Engineer: The target is a DUF7352 domain-containing protein from Bacillaceae, and the site mixes leucines and phenylalanines with aspartates and a lysine. How does an antibody Fv cover greasy side chains when their charged neighbours prefer water?

Target: MKSIFKYNLKLVLTQNLELPEGAKVLSVANQKDQLVLWAIVDPKVKEMDDYTVVIGTTGDPLLDTASYMDFIGTVMFDNDTFVAHVFCEKL

Starting Fv: VH: QVQLVQSGAEVKKPGASVKVSCKASGYTPTVYFINWVRQAPGQGLEWMGEIFMNLYYTYYDEKFQGRVTMTRDTSISTAYMELSRLRSDDTAVYYCARTEHFGDLGALYWGQGTTVTVSS VL: DIQMTQSPSFLSASVGDRVTITCRASQSIDIYLAWYQQKPEKAPKRLIYKASTLDSGVPSRFSGSGSGTEFTLTISSLQPEDFATYYCQQGVSYPFTFGQGTKLEIK

Backbone model:
């Protein structure tokens, strides 16, 4: 049985994220000022895959690798004054 | 001009806690982070963690996890760093530093530093 | 953790010399590196951010270059006020680590 799990992300340019093998990344959101990522996972799977998450901000230079990664979504904070664009790629 | 003014020097015994304040004055942007950096006598700079002043977002270096708490009071533009279970090797100057843009690396404005001495 | 290693740790030079300080990251940090100058009993002062962008008010004799894992700070003609300790710092990934520092002293 698969479920949708929430994963907290850090507000940093790049980070590693571990998801159960076979996970499907869905979307990102602002939940009470926390950057979160939602994914479909099988809770019984113990094997983990590594993902790289890259965050860019509007108008700033983007990490070179982000242009080849899957775009997941745009998340706004602080009355839309801080805007995060989230990219993710399975390693 | 932008200034970060830190609380005064502290002398503490091992096992105690210290809470250092960092008050921003002058122009305050709508989005900024306060970083805490320490420097032991004769040593290099050591990043401790940061707090997003507009959100309840903090991140601590793993070596301080469980001993450090960073908080803020936005009504008075002040950040706080509390370090508990102090040891003699926590003797250092503690700096606050402000960054204004996500990914705009490096602190632009620094506080004057707060000397914390931990001795028996 | 991304380790930042500076080279050299100690440098002795004369006024007017050209000096170069190197910072190496244990993994790519793209251009997200800053250089700081610190004088005794003072807070650090940012000189350069995003590897090569000079901060406002910093003399043009300071320059930075590099991307990925290797970065340099260059002082083209050393002045008496440049004798200090220099640090690099990465801001791409937590913890935002500093290099160990390079102490630049008068010969």
């Amino acid at each position: 049985m698969k479920s949708i799990f929430k994963y907290n992300l850090k507000l940093v340019l790049t980070q590693n994220l571990e998801l159960p093998e076979g996970a499907k990344v869905l979307s990102v959101a602002n939940q009470k000022d926390q950057l979160v990522l939602w994914a479909i996972v099988d809770p019984k799977v113990k094997e983990m895959d590594d993902y790289t998450v890259v965050i860019g901000t509007t108008g700033d230079p983007l990490l070179d690798t982000a242009s080849y990664m899957d775009f997941i979504g745009t998340v706004m904070f602080d009355n839309d004054t801080f805007v995060a664009h989230v990219f993710c790629e399975k390693l | 001009q932008v200034q970060l003014v830190q609380s005064g020097a502290e002398v503490k015994k091992p096992g105690a806690s210290v809470k250092v304040s960092c008050k921003a004055s002058g122009y305050t942007p709508t989005v900024y982070f306060i970083n805490w950096v320490r420097q032991a006598p004769g040593q290099g700079l050591e990043w401790m963690g940061e707090i997003f002043m507009n959100l309840y977002y903090t991140y601590y270096d793993e070596k301080f996890q469980g001993r450090v708490t960073m908080t803020r009071d936005t009504s008075i533009s002040t950040a706080y760093m509390e370090l508990s279970r102090l040891r003699s090797d926590d003797t250092a100057v503690y700096y606050c530093a402000r960054t204004e843009h996500f990914g705009d690396l490096g602190a632009l404005y620094w506080g004057q530093g707060t000397t914390v001495t931990v001795s028996s | 953790d991304i380790q930042m290693t500076q080279s050299p740790s100690f440098l002795s030079a004369s006024v007017g010399d050209r000096v170069t300080i190197t910072c190496r990251a244990s993994q790519s940090i793209d251009i997200y590196l800053a250089w700081y100058q610190q004088k005794p009993e003072k807070a650090p002062k940012r000189l350069i951010y995003k590897a090569s962008t000079l901060d406002s008010g910093v003399p043009s004799r300071f320059s930075g270059s590099g991307s990925g894992t290797e970065f340099t700070l260059t002082i083209s003609s050393l002045q008496p006020e440049d004798f200090a300790t220099y640090y690099c710092q990465q801001g791409v990934s937590y913890p935002f680590t500093f290099g160990q520092g390079t102490k630049l002293e008068i010969k």

Analyst: The structures and outcomes here all come from a model, and none has been measured in the laboratory. Numbering runs sequentially along each chain. Each mutant is compared with the reference, the best design so far, initially the starting Fv.

Engineer: What does heavy-chain F102V/G103Y do?

Analyst: Computed binding goes down. In the reference, Phe102 of CDR-H3 lies against the target's Leu11, Val12, Leu13, Ile55, Thr57 and Phe82, while heavy-chain Gly103 grazes target Leu13. Valine may underfill this largely hydrophobic patch, or tyrosine may crowd it, but the mutant has no reliable pose to settle the matter.

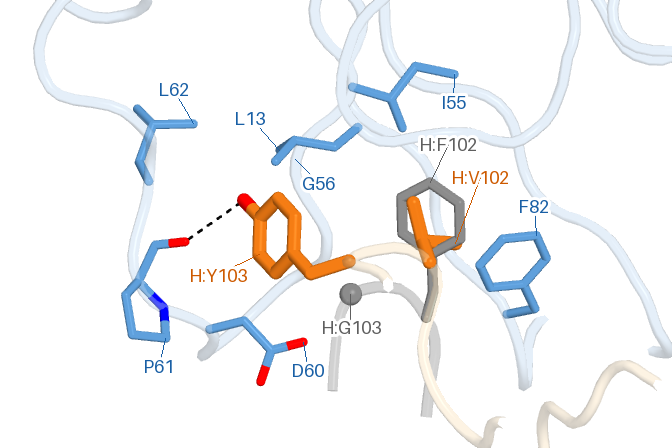
Heavy-chain F102V/G103Y near target Leu13, Ile55 and Phe82, with old side chains gray, new ones orange and target residues blue. These views use one predicted model apiece and draw its polar contacts as dashes; the text follows the consensus of the predictions, so the two can differ.

Engineer: And heavy-chain Y56H/Y57R, in CDR-H2?

Analyst: That mutant is far less likely to bind, by the model, and its placement is uncertain. Heavy-chain Tyr57 originally rests on target Lys10 and Leu11, and its neighbour Tyr56 only brushes target Asp33. Arginine would replace a flat ring with a positive charge beside a lysine, a plausible cost, though the two mutations are not separated.

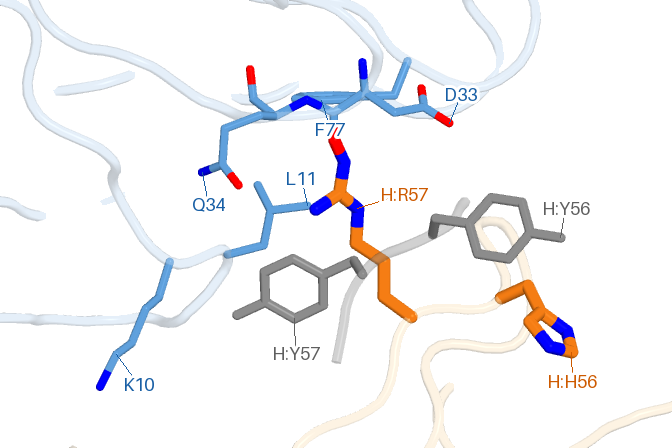
Heavy-chain Y56H/Y57R with target Lys10, Leu11 and Asp33.

Engineer: What about heavy-chain T30F with light-chain D30G?

Analyst: Computed binding holds about level, so the reference stays. Heavy-chain residue 30 only skims target Asp78 and Thr81, whether threonine or phenylalanine. Light-chain Asp30 touches target Leu63 and hydrogen-bonds to the backbone of Asp64, but also sits near that residue's negative charge. Glycine gives up both the contacts and the repulsion, which may cancel out.

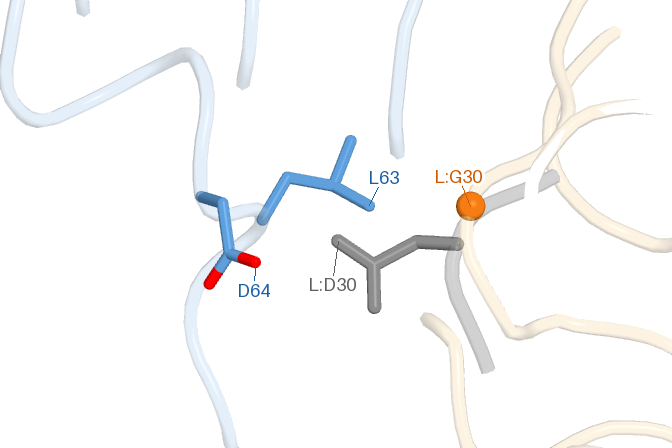
Light-chain D30G beside target Leu63 and Asp64.

Engineer: How does heavy-chain F102Y with light-chain G91E fare?

Analyst: Computed binding drops sharply, and no dependable complex emerges. Tyrosine adds a hydroxyl to the ring that occupies the hydrophobic patch, and glutamate puts a charge where CDR-L3 just reaches target Leu13. Either polar group could be costly to bury.

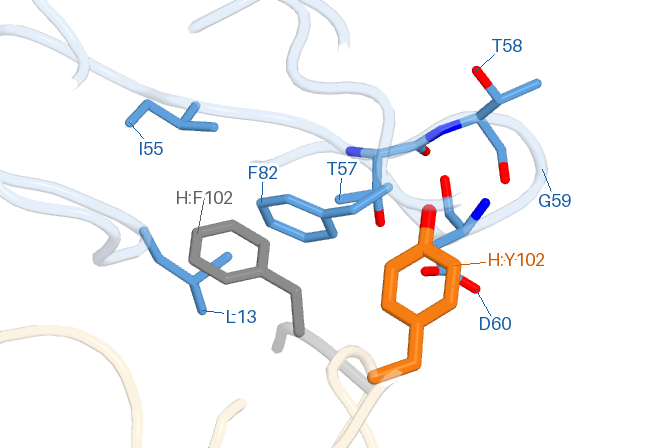
Heavy-chain F102Y laid onto the reference pose, near target Ile55, Thr57 and Phe82.

Engineer: And heavy-chain L55Q with light-chain F96I?

Analyst: By the model, it is much less likely to bind. Heavy-chain Leu55 leans on target Asp33 and Phe77, and polar glutamine may be a poor partner for that ring. Light-chain Phe96 has no lasting target contact in this reference, though it could support neighbouring loops. Without a trustworthy mutant structure, both ideas are conjecture.

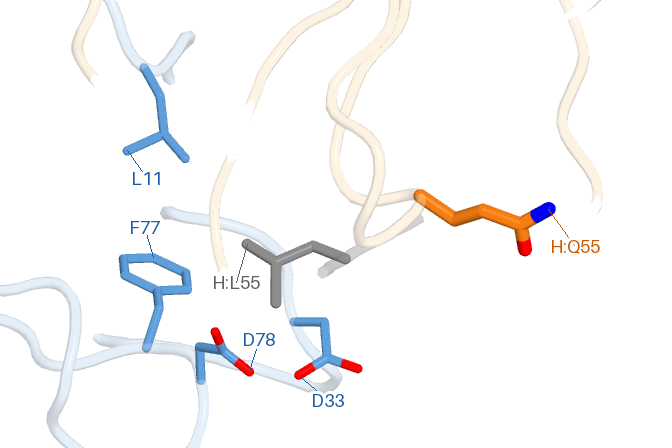
Heavy-chain L55Q among target Leu11, Asp33, Phe77 and Asp78.

Engineer: What happens with light-chain D30F/Y32F?

Analyst: Computed binding rises greatly, and this becomes the reference. In CDR-L1, Phe30 lies against target Leu63 and Asp64 without aspartate's like charge. Light-chain Phe32 keeps tyrosine's contacts with target Leu13 and Leu63, and rests on Pro61 instead of hydrogen-bonding to its backbone. Nonpolar contact and relief of repulsion seem to outweigh the lost hydrogen bonds, though the credit belongs to the pair.

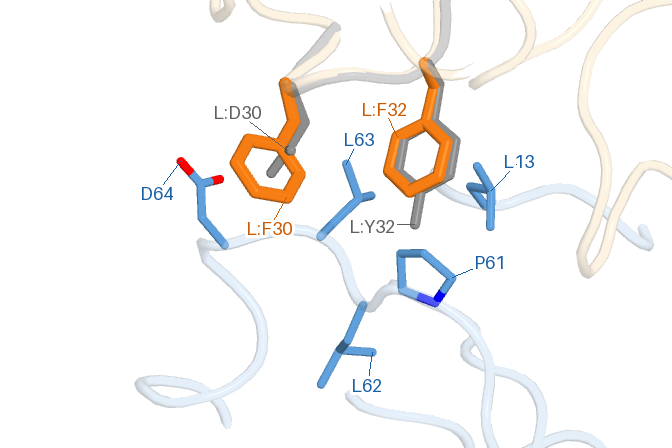
Light-chain D30F/Y32F with target Leu13, Pro61, Leu63 and Asp64.

Engineer: What of heavy-chain T30Y with light-chain F30Y?

Analyst: The model makes binding far less likely and cannot place the mutant with confidence. In the reference, heavy-chain Thr30 meets target Thr81, and light-chain Phe30 covers target Leu63 and Asp64. Since a ring at heavy-chain 30 appears tolerable in the T30F mutant, the hydroxyls are reasonable suspects, but either site could be responsible.

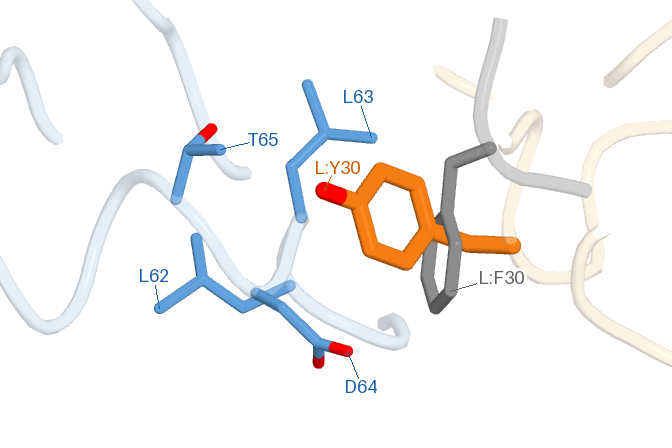
Light-chain F30Y near target Leu63, Asp64 and Thr65.

Engineer: And heavy-chain L55I/Y56N?

Analyst: Computed binding goes up, and both mutations are carried forward. Heavy-chain Ile55 touches target Asp33, Phe77 and Asp78, just as leucine does in the outgoing reference. There, the backbone of heavy-chain Tyr56 hydrogen-bonds to target Asp33 and Gln34, whereas asparagine makes no persistent contact. The contacts do not explain this gain.

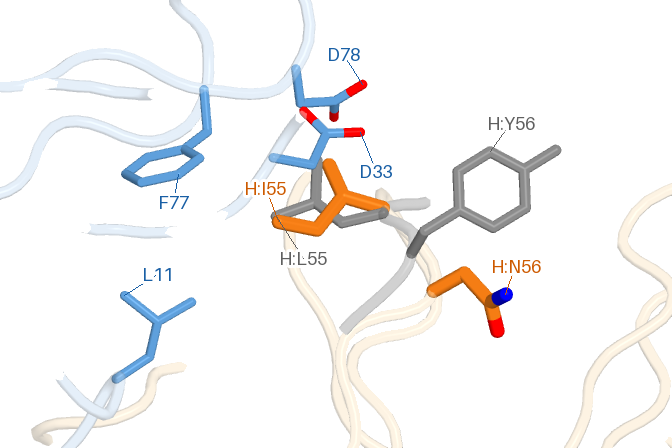
Heavy-chain L55I/Y56N beside target Asp33, Phe77 and Asp78.

Engineer: How about heavy-chain I55P/F102Y?

Analyst: Computed binding falls steeply, and the Fv adopts a different pose. Proline loses isoleucine's hold around target Phe77. Heavy-chain Tyr102 now lies along target Leu9, Lys10 and Leu11, away from Ile55, Thr57 and Phe82. Both mutants carrying this tyrosine fare badly, suggesting that the patch disfavors a hydroxyl, although proline could also distort CDR-H2.

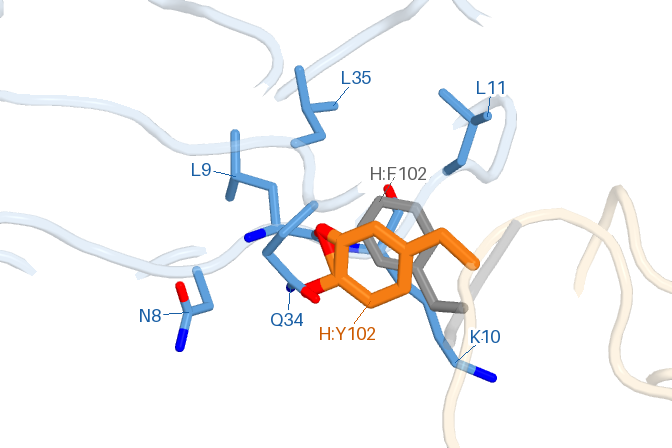
Heavy-chain F102Y near target Leu9, Lys10 and Leu11, with the reference binder laid onto the new pose.

Engineer: What does heavy-chain F52L with light-chain S93V give?

Analyst: A design less likely to bind, by the model. Heavy-chain Phe52 bridges target Leu11 and Phe82, while the smaller leucine reaches only Phe82. Light-chain Val93 still touches target Thr14 but lacks serine's hydrogen bond to its backbone, and neighbouring Val92 loses its backbone pairing with target Leu13. Either set of losses could matter.

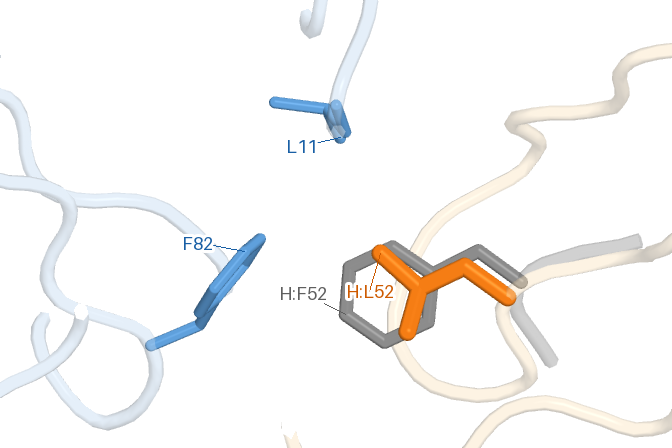
Heavy-chain F52L with target Leu11 and Phe82.

Engineer: And heavy-chain Y57V with light-chain I31L?

Analyst: Computed binding goes down a long way. Heavy-chain Tyr57 contacts target Lys10 and Leu11 and hydrogen-bonds to the Leu11 backbone, whereas valine keeps only nonpolar contact with Leu11. Heavy-chain Tyr59 picks up a bond to that backbone, apparently without compensating. The light-chain mutation removes just a faint touch on target Pro61, so the lost tyrosine is the likelier cause, though contacts with target Asp33, Asp64 and Asp78 also disappear elsewhere.

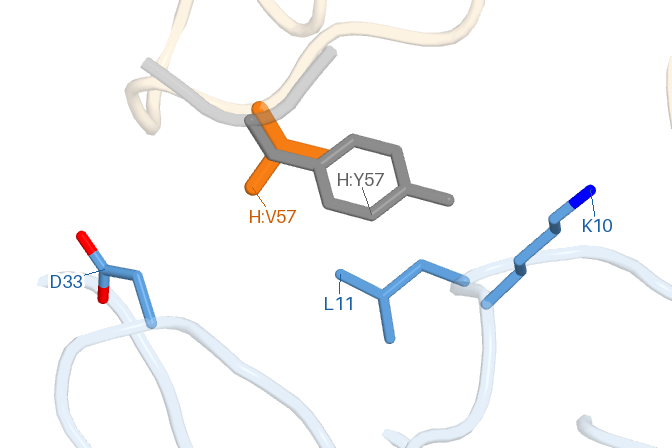
Heavy-chain Y57V near target Lys10, Leu11 and Asp33.

Engineer: What about heavy-chain F102L/D104A?

Analyst: This mutant is more likely to bind, by the model, and takes over as the reference. Leucine retains phenylalanine's contacts except target Leu13, which heavy-chain Ala104 now covers where aspartate has no stable contact. Heavy-chain His101 also gains a hydrogen bond to target Asp60. Removing a charge beside the hydrophobic patch may help the whole loop settle.

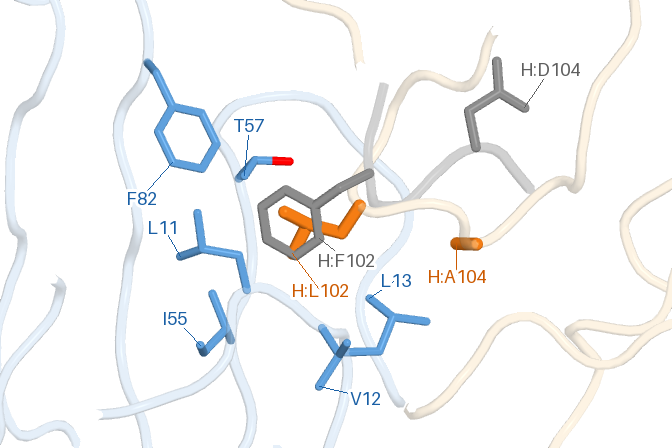
Heavy-chain F102L/D104A among target Leu11, Val12, Leu13, Ile55 and Phe82.

Engineer: How does light-chain F30L/G91Y compare?

Analyst: Computed binding is much lower. The mutated positions keep their partners, with residue 30 on target Leu63 and residue 91 scarcely reaching target Leu13. However, light-chain Val92 loses its backbone hydrogen bonds to target Leu13 and Thr14, and light-chain Phe32 leaves target Pro61. A bulky replacement for glycine may displace CDR-L3, though the smaller leucine could contribute.

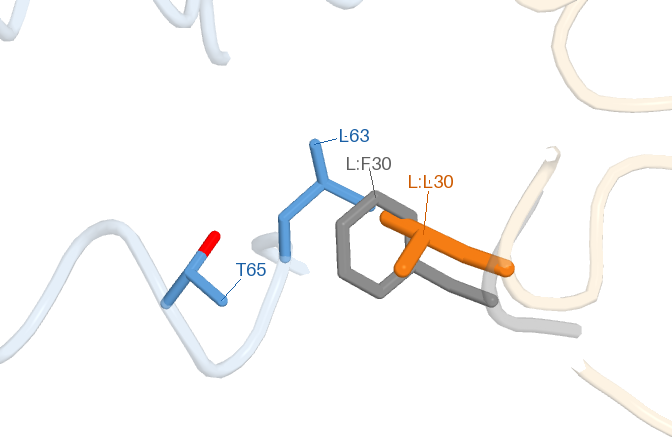
Light-chain F30L beside target Leu63 and Thr65.

Engineer: And heavy-chain V31K with light-chain Y94I?

Analyst: The model rates it less likely to bind. Heavy-chain Lys31 keeps valine's contact with target Phe82, adding a salt bridge to Asp78 and a hydrogen bond to Thr81. But heavy-chain Asn54 and Thr30 lose those same two partners, so lysine may merely displace existing interactions. Light-chain Ile94 touches target Lys10 and Val12 as tyrosine does, perhaps less snugly.

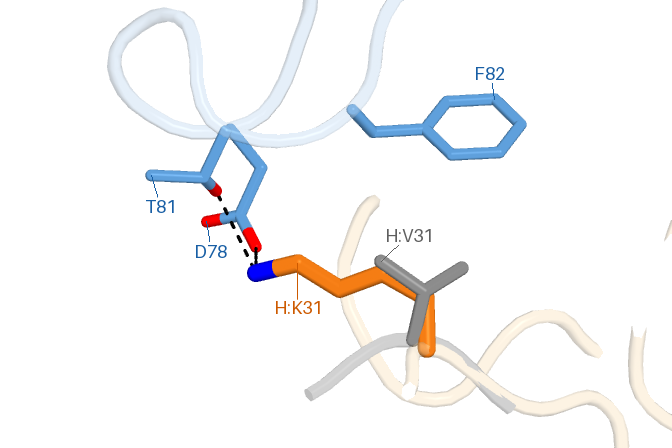
Heavy-chain V31K with target Asp78, Thr81 and Phe82.

Engineer: What does heavy-chain I55W/L105Q do?

Analyst: Computed binding is essentially unchanged, and the reference stands. Tryptophan keeps target Asp33 and Phe77 while trading Asp78 for Leu11, so there seems to be room for a large hydrophobic group. Glutamine loses only leucine's glancing contact with target Pro61. Added contacts elsewhere may offset a lost hydrogen bond from light-chain Ser93 to target Thr14.

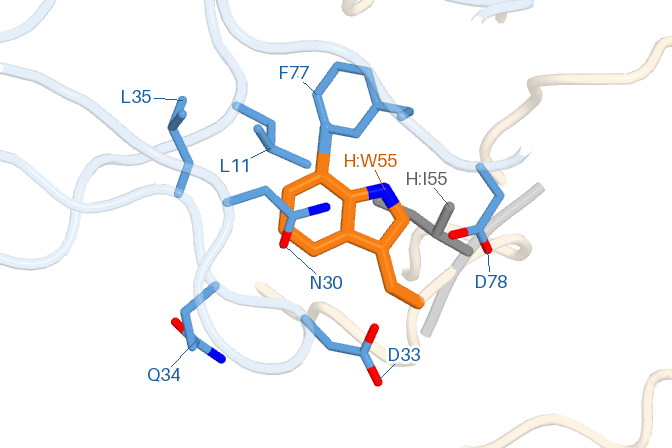
Heavy-chain I55W near target Leu11, Asp33, Phe77 and Asp78.

Engineer: And heavy-chain L102F with light-chain F32Y?

Analyst: Restoring these starting residues lowers computed binding. Heavy-chain Phe102 touches the same target residues as leucine, while light-chain Tyr32 keeps target Leu13 and Leu63 but loses Pro61. That hints that a plain ring suits the proline better, although the heavy-chain mutation may share the blame.

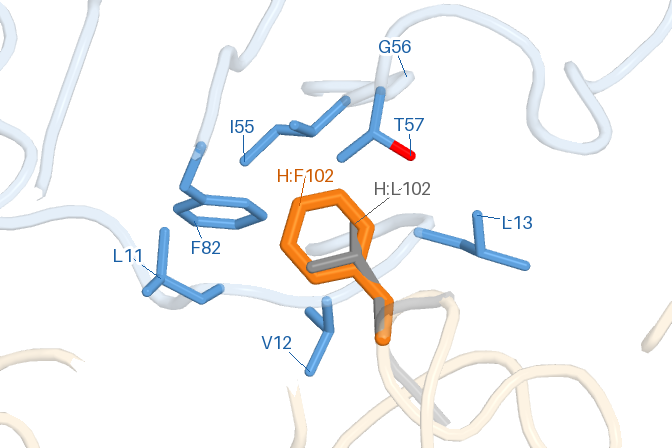
Heavy-chain L102F among target Leu11, Val12, Ile55, Thr57 and Phe82.

Engineer: Which design ranks highest overall?

Analyst: The one carrying heavy-chain L55I/Y56N/F102L/D104A and light-chain D30F/Y32F. By the model, it is far more likely to bind than the starting Fv, and its interface is predicted with confidence.

Its sequence: VH: QVQLVQSGAEVKKPGASVKVSCKASGYTPTVYFINWVRQAPGQGLEWMGEIFMNINYTYYDEKFQGRVTMTRDTSISTAYMELSRLRSDDTAVYYCARTEHLGALGALYWGQGTTVTVSS VL: DIQMTQSPSFLSASVGDRVTITCRASQSIFIFLAWYQQKPEKAPKRLIYKASTLDSGVPSRFSGSGSGTEFTLTISSLQPEDFATYYCQQGVSYPFTFGQGTKLEIK

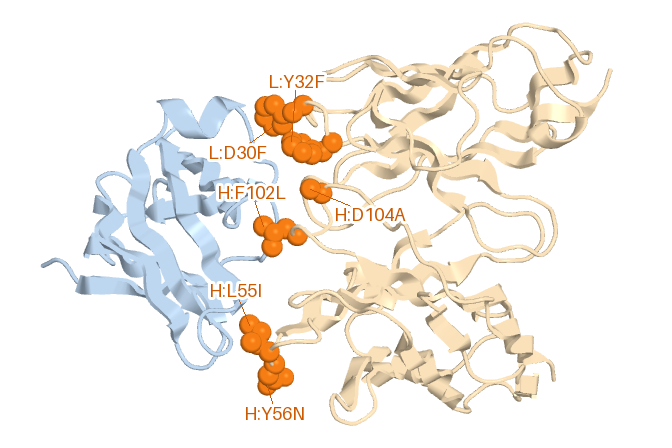
The whole final complex, with the target pale blue, the binder pale orange and side chains that differ from the start as orange spheres.

Engineer: So what does this target want from a binder?

Analyst: The mutations come in pairs, so preferences at single positions are inferences. In the heavy chain, the predictions favor leucine or phenylalanine at 102, against target Leu11, Val12, Ile55 and Phe82, with a small, uncharged residue at 104 over target Leu13. They also favor heavy-chain Phe52 spanning target Leu11 and Phe82, a sizeable hydrophobic residue at heavy-chain 55 by target Phe77, and heavy-chain Tyr57 bonding to the target's Leu11 backbone.

In the light chain, they favor phenylalanines at 30 and 32 around target Pro61 and Leu63, and Gly91 and Ser93 in a loop that hydrogen-bonds to the backbone of target Leu13 and Thr14. The target's Asp60 and Asp78 find hydrogen-bonding partners in heavy-chain His101 and Asn54.

The predictions disfavor mutants with tyrosine or valine at heavy-chain 102, glutamine or proline at heavy-chain 55, no ring at heavy-chain 57, or bulk or charge at light-chain 91. Even a new salt bridge need not raise computed binding when existing contacts are lost along with it.